# Minibinder mutations against an RNA-binding S4 domain protein

The target was an RNA-binding S4 domain-containing protein from the FCB group.

Target sequence: MRIAQYLKLARIIKQRKVAKKACDRGMVSVAGRVVKPSHDVVVGDHILVEWPHRRVEIEVLDTPHGNVSKVRSKGLYHILQDVKLTDDALEFESLELT

Starting binder: SLAAEERRLLRRFRHHRRKLRRLSNAIDSLAEQVGEAEGDDPDNVSPEDERRIDRLLARLSRSIAEYRHNKALAKEYARRVRAVRAARRRAAQ

The two are predicted to dock like this:
């Protein structure tokens, strides 16, 4: 299964053309290497999606052939990291406290 | 004075941090709008919807770049605020 399709199926990036754009901009990596939208995903892959405002890292658990329900889609991966603030959130918050 | 400099740097930092919040919401909203224009079959959209998607993706790309720019500035001002605060602490001792 191609990574842009997997990201949509897993609902990590729900829009097909956005997933392709994210790959083209170097925002999607597997095992520390940036990948093209055509990259084949296998079980055990560590996928990192680095938006400028959000970082999501997952381990692939399953790559089914067809569409899956929203509930079942959460079984396709294990979340290793999901940070919805900037990488420097603690740095910025400490400035506000003083 | 160091106190005046700290206030100035904090205002600049807060300006860019507010932009980061706005741009974060814009990026998420633009992605959602692409999904709405794609509909149920992203491989078979009208020429009108395809042009709309292209415009949305261009705006998304610009918002990502603007976010990165403002983040770099916020980080620089944060470093400068911390330096001025350290200098103020030394001067108070």
């Amino acid at each position: 299964m191609r990574i842009a399709q997997y990201l949509k199926l897993a609902r990590i990036i729900k829009q097909r053309k956005v997933a392709k754009k994210a790959c083209d901009r170097g925002m999607v990596s597997v095992a520390g290497r940036v990948v093209k939208p055509s990259h084949d995903v296998v079980v055990g892959d560590h996928i990192l999606v680095e938006w400028p405002h959000r970082r999501v890292e997952i381990e692939v658990l399953d790559t089914p052939h067809g569409n899956v329900s929203k509930v079942r889609s959460k079984g396709l991966y294990h979340i290793l990291q999901d940070v919805k603030l900037t990488d420097d959130a603690l740095e910025f918050e400490s400035l506000e406290l003083t | 004075s160091l106190a005046a400099e700290e206030r100035r740097l904090l205002r600049r930092f807060r300006h860019h941090r507010r932009k980061l919040r706005r741009l974060s919401n814009a990026i998420d909203s633009l992605a959602e709008q692409v999904g709405e224009a794609e509909g149920d079959d992203p491989d078979n959209v009208s020429p009108e919807d395809e042009r709309r998607i292209d415009r949305l993706l261009a705006r998304l790309s610009r918002s990502i770049a603007e976010y990165r720019h403002n983040k770099a500035l916020a980080k620089e001002y944060a470093r400068r605020v911390r330096a001025v605060r350290a200098a103020r602490r030394r001067a108070a001792q």

All structures and binding effects described here were predicted by computation, not measured.

## Histidine in place of Phe13

Histidine in place of Phe13, on the binder's first helix, produced essentially unaltered predicted binding. Both rings lay against the target's Phe92 and Leu95, suggesting that this hydrophobic patch could accept a more polar ring. The starting binder remained the working design.

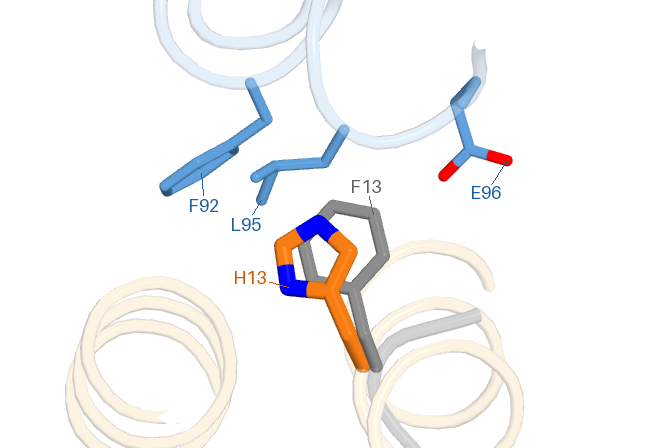
Histidine (orange) in place of Phe13 (gray), with target Phe92, Leu95 and Glu96 in blue. In every panel, a dashed line is a polar contact in that particular model; the text counts only contacts that most of the models share.

## Lysine in place of Ile27

The candidate with lysine in place of Ile27 looked, in prediction, like a far worse binder than the working design. This first-helix isoleucine had rested against the target's His53. The mutant could not be placed reliably, so a penalty for burying charge was only a possible explanation.

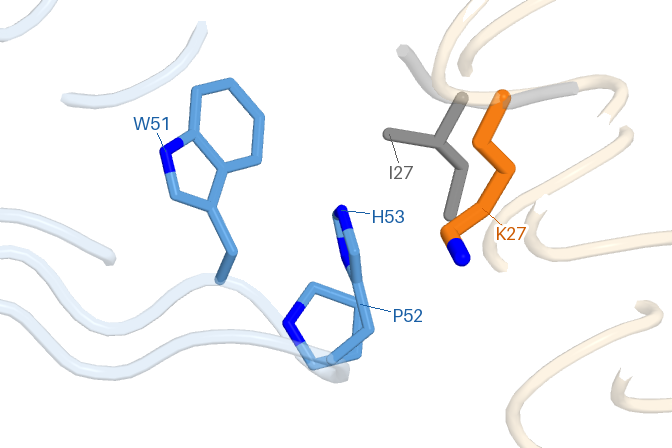
Lysine in place of Ile27, laid onto the earlier pose beside target Trp51, Pro52 and His53.

## Tryptophan in place of Phe13

Our model estimated that tryptophan in place of Phe13 did not appreciably change binding. The larger ring kept contact with the target's Leu95 but not Phe92, and the mutation was set aside.

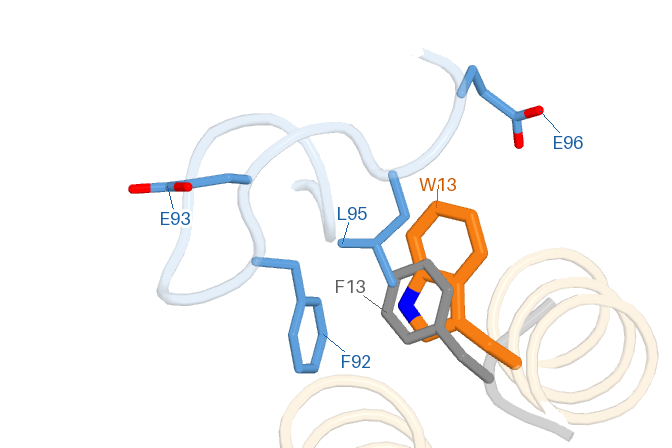
Tryptophan in place of Phe13, with target Phe92, Glu93, Leu95 and Glu96.

## Glutamine in place of Glu50

Glutamine in place of Glu50, on the binder's second helix, was a probable improvement in modelled binding. A salt bridge to the target's Lys17 became a hydrogen bond. The binder's Pro42 also gained a backbone hydrogen bond to that lysine, and its Glu38 settled against target Arg16. These additions may have outweighed the lost charge pair. This candidate became the working design.

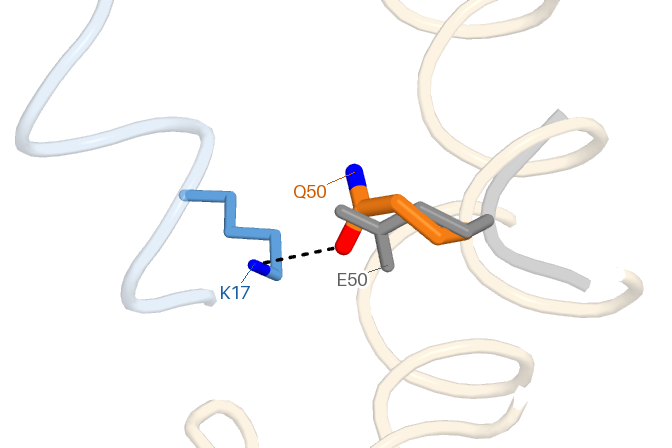
Glutamine in place of Glu50, with target Lys17.

## Glutamate in place of Ala31

Glutamate in place of Ala31 produced much weaker predicted binding. The first-helix alanine had sat against the target's Val18 and made a backbone hydrogen bond to its Gln15. No dependable pose emerged for the mutant, perhaps because a long, charged side chain did not fit there.

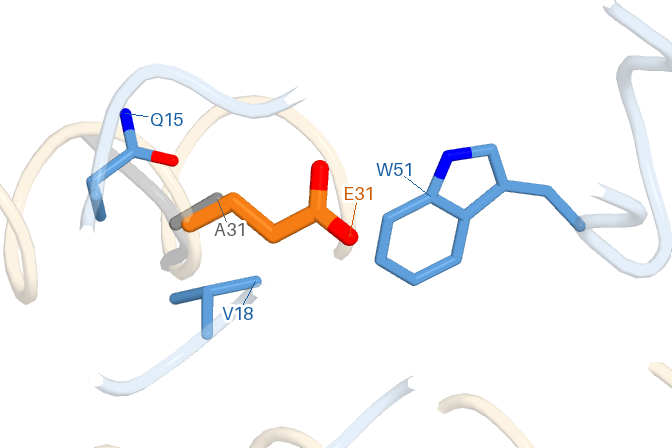
Glutamate in place of Ala31, laid onto the earlier pose beside target Gln15, Val18 and Trp51.

## Tryptophan in place of Phe13, alongside Gln50

With Gln50 present, the candidate carrying tryptophan in place of Phe13 was predicted to bind neither better nor worse than the working design. Either ring touched the target's Phe92, Leu95 and Glu96. Elsewhere, binder Tyr67 gained a hydrogen bond to target Thr86, while binder Arg17 and Lys75 lost salt bridges. Phe13 stayed.

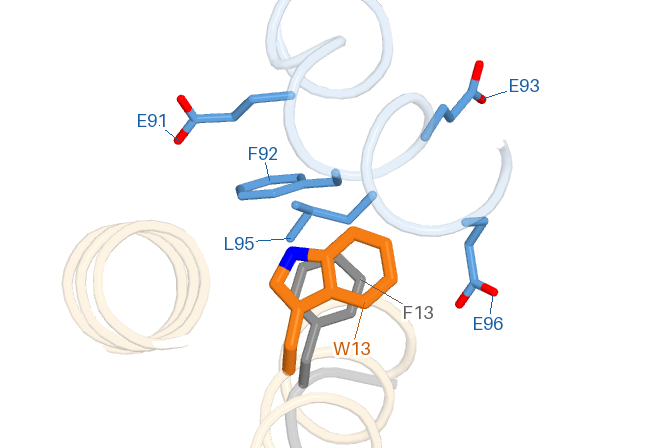
Tryptophan in place of Phe13, with target residues including Phe92, Leu95 and Glu96.

## Glycine in place of Ala31

Our model estimated that glycine in place of Ala31 greatly diminished binding. Glycine only grazed the target's Gln15 and Val18, and binder Glu38 no longer leaned on target Arg16. Removing the methyl group probably cost hydrophobic packing, and glycine's flexibility may also have loosened the helix.

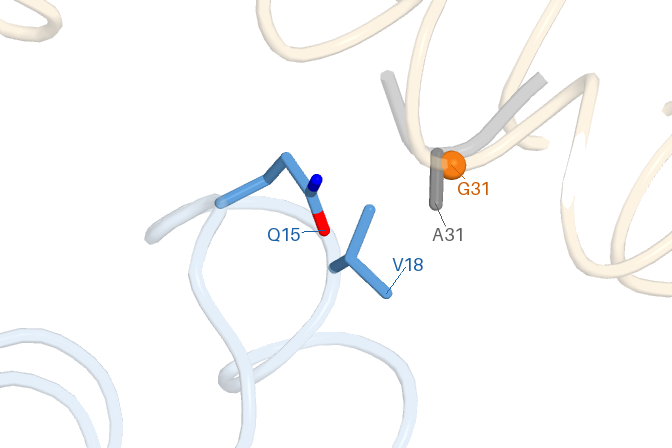
Glycine in place of Ala31, with target Gln15 and Val18.

## Glutamine in place of Ile53

Glutamine in place of Ile53 was computed to be a probable impairment, and a large one. The second-helix isoleucine had pressed against the target's Lys17. Lysine's hydrocarbon stem may have suited a nonpolar neighbour better than an amide, although the mutant's placement was too uncertain to confirm this.

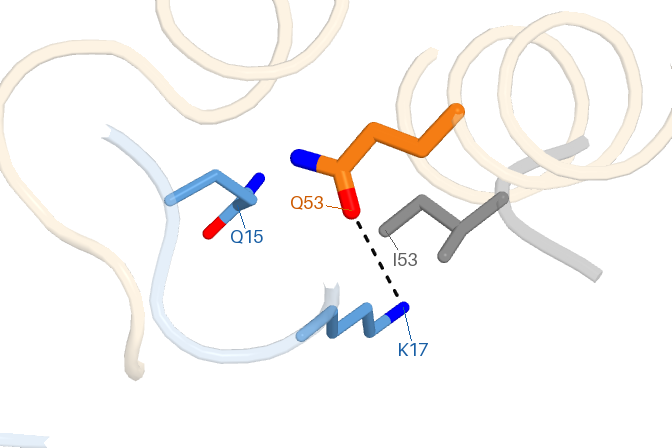
Glutamine in place of Ile53, with target Gln15 and Lys17.

## Tyrosine in place of Arg17

Tyrosine in place of Arg17, on the binder's first helix, left predicted binding about the same. A salt bridge to the target's Glu96 gave way to ring packing against that residue and Phe92, and binder Arg14 also lost its bridge to Glu96. The gains and losses apparently cancelled, and Arg17 was retained.

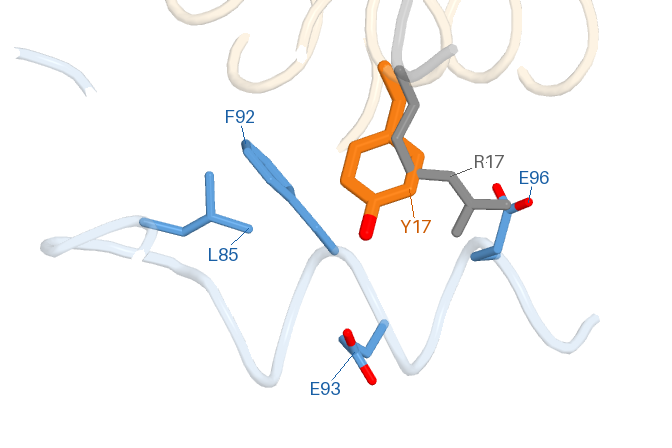
Tyrosine in place of Arg17, with target Leu85, Phe92, Glu93 and Glu96.

## Aspartate in place of Gln50

The candidate with aspartate in place of Gln50 was modelled as a far worse binder than the working design. Aspartate restored a salt bridge to the target's Lys17, but the contacts that binder Glu38 and Pro42 had gained with glutamine disappeared. Both acids thus trailed the neutral amide, suggesting that the surrounding arrangement mattered more than pairing charges.

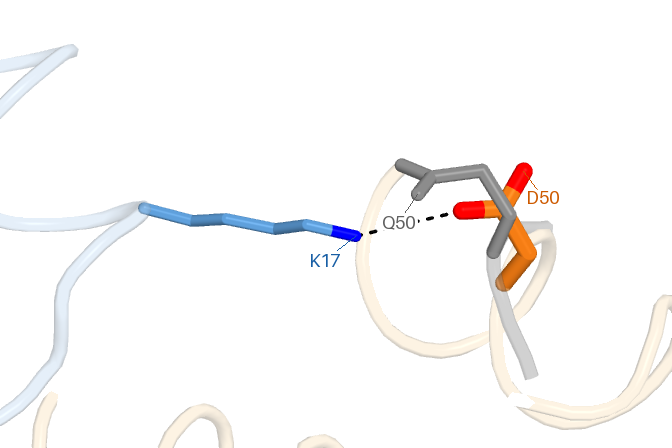
Aspartate in place of Gln50, with target Lys17.

## Asparagine in place of Ala31

Our model estimated that asparagine in place of Ala31 sharply diminished binding. The binder shifted, leaving asparagine just brushing the target's Lys14. New contacts formed elsewhere, but binder Val34 left target Val18, and binder Glu38 lost its hydrogen bond to the backbone of target Arg16. Together with glutamate and glycine, this suggested a space sized for a methyl group.

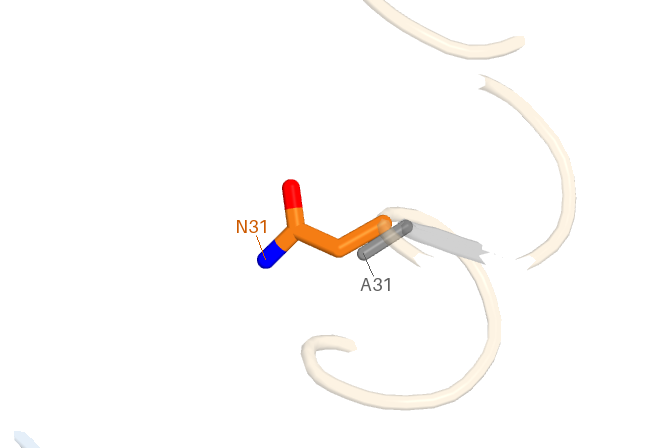
Asparagine in place of Ala31, with the old binder laid onto the new pose and no target residue near enough to draw.

## Arginine in place of Lys71

Arginine in place of Lys71, on the second helix, was a probable wash for predicted binding. Arginine lost lysine's packing against the target's Asp88 but preserved the salt bridge, which may have been the more useful contact. The working design kept lysine.

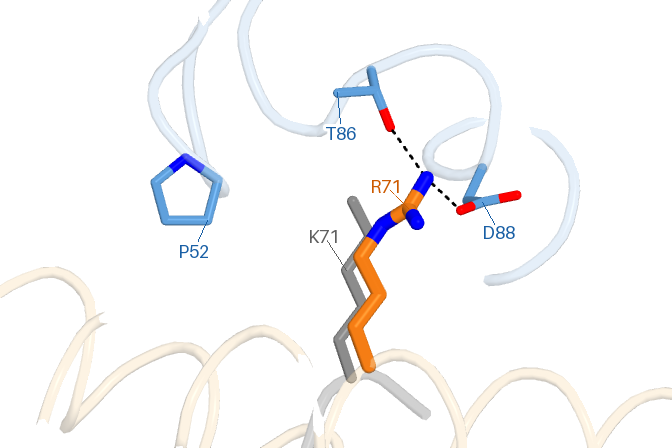
Arginine in place of Lys71, with target Pro52, Thr86 and Asp88.

## Glutamine in place of Ala78

Glutamine in place of Ala78 produced no clear change in computed binding. The second-helix alanine had touched the target's Leu95; glutamine also reached its Phe92 and hydrogen-bonded to the backbone of its Glu91. Meanwhile, binder Lys75 switched its salt bridge from target Asp88 to Glu91, and binder Phe13 and Arg82 lost some packing, possibly offsetting the gains. Ala78 stayed.

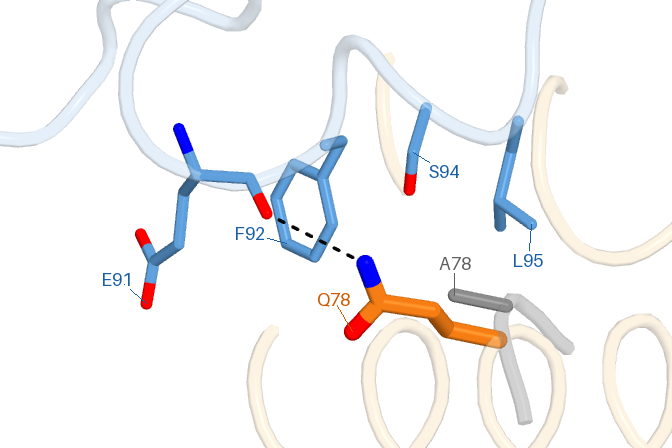
Glutamine in place of Ala78, with target Glu91, Phe92, Ser94 and Leu95.

## Lysine in place of Arg82

The candidate with lysine in place of Arg82 looked, in prediction, on a par with the working design. Arginine, late in the second helix, had lain against the target's Glu91 and formed a salt bridge with it, whereas lysine merely skimmed target Ser94. That bridge seemed dispensable, but the mutation was not carried forward.

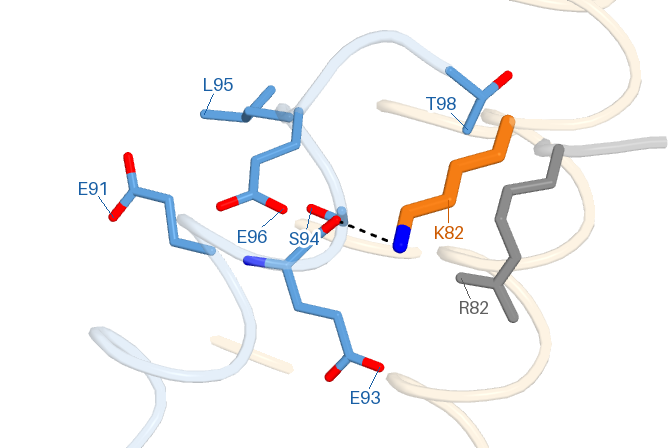
Lysine in place of Arg82, with target residues including Glu91 and Ser94.

## Aspartate in place of Ser24

Our model estimated that aspartate in place of Ser24, on the first helix, diminished binding. Aspartate kept serine's contact with the target's His53 and added a hydrogen bond to it. However, binder Ala31 lost its packing against target Val18, and binder Lys71 its salt bridge to target Asp88. Those losses plausibly outweighed the local gain.

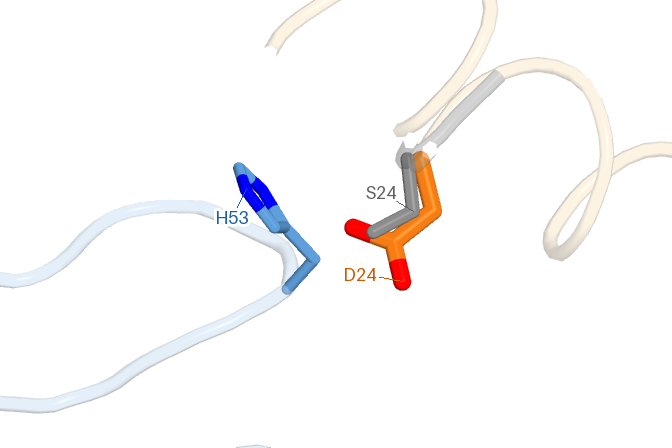
Aspartate in place of Ser24, with target His53.

## Proline in place of Asp28

Proline in place of Asp28 was a probable improvement in predicted binding. Aspartate had hydrogen-bonded to the target's His53, while proline made no lasting target contact. Next door, binder Ile27 moved from His53 to the target's Trp51 and Pro52, and binder Glu38 gained a salt bridge to target Lys17. The binder's Arg14 lost its salt bridge, and its Ala31 a backbone hydrogen bond.

Proline often bends a helix, so the benefit may have come indirectly, from reshaping the first helix and giving Ile27 more hydrophobic partners. This candidate became the working design.

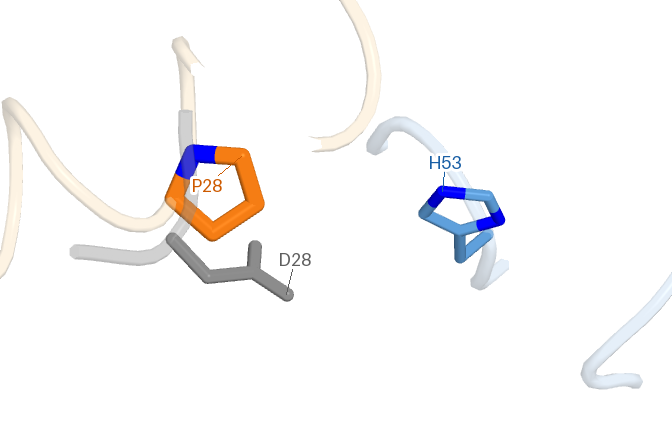
Proline in place of Asp28, with target His53.

## Histidine in place of Lys71

Histidine in place of Lys71 produced far weaker predicted binding. Lysine's salt bridge to the target's Asp88 dwindled to a glancing contact, and several contacts elsewhere rearranged. Histidine is shorter and mostly uncharged at neutral pH. Since arginine had been tolerated, the position seemed to need a long, positively charged side chain.

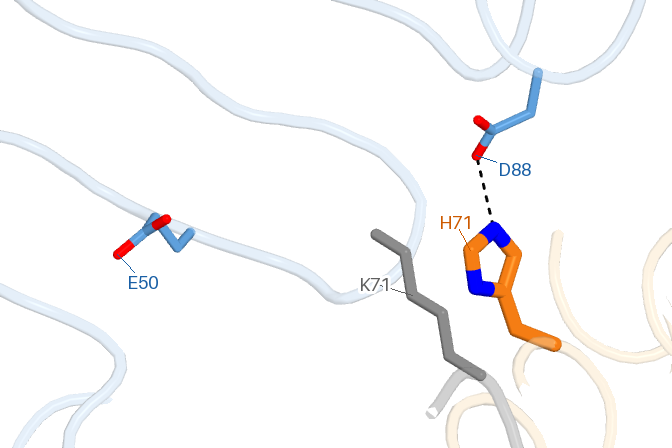
Histidine in place of Lys71, with target Glu50 and Asp88.

## Glutamine in place of Glu50 with proline in place of Asp28

The best design overall carried these two mutations. It was predicted to bind far better than the starting binder, and its interface was modelled with confidence.

Final sequence: SLAAEERRLLRRFRHHRRKLRRLSNAIPSLAEQVGEAEGDDPDNVSPEDQRRIDRLLARLSRSIAEYRHNKALAKEYARRVRAVRAARRRAAQ

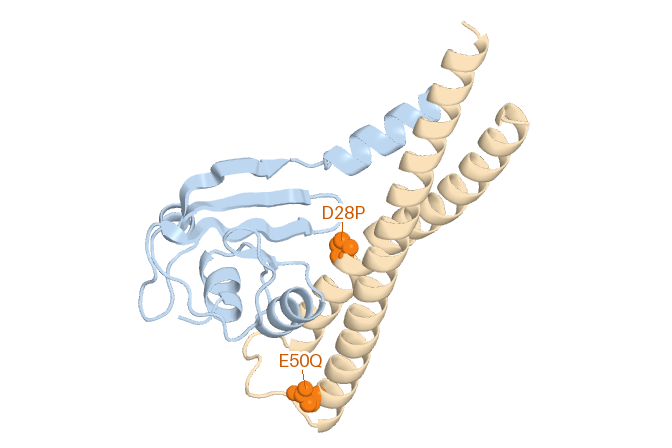
The final complex, with the target pale blue, the binder pale orange, and the Pro28 and Gln50 side chains as orange spheres.

## What the predictions favored

The predictions favored nonpolar side chains in the middle of the interface: binder Ile27 against target Trp51 and Pro52, and a small alanine at binder position 31 against target Val18. The binder's Val34, Leu57, Leu60, Ile64 and Tyr67 extended this surface but were never varied. Isoleucine was also preferred to glutamine at binder position 53, although it had no steady contact in the final complex.

Elsewhere on the binder, they favored lysine or arginine at 71, facing target Asp88, neutral glutamine over an acid at 50, and proline over aspartate at 28. The last two may have acted through other residues' contacts. Positions 13, 17, 78 and 82, facing the target's helix around Phe92 and Leu95, tolerated every mutation tried without clear benefit.

The changes to avoid were lysine at 27, shrinking or enlarging Ala31, glutamine at 53, histidine at 71, and aspartate at 24 or 50. An added hydrogen bond or salt bridge did not by itself mean tighter predicted binding.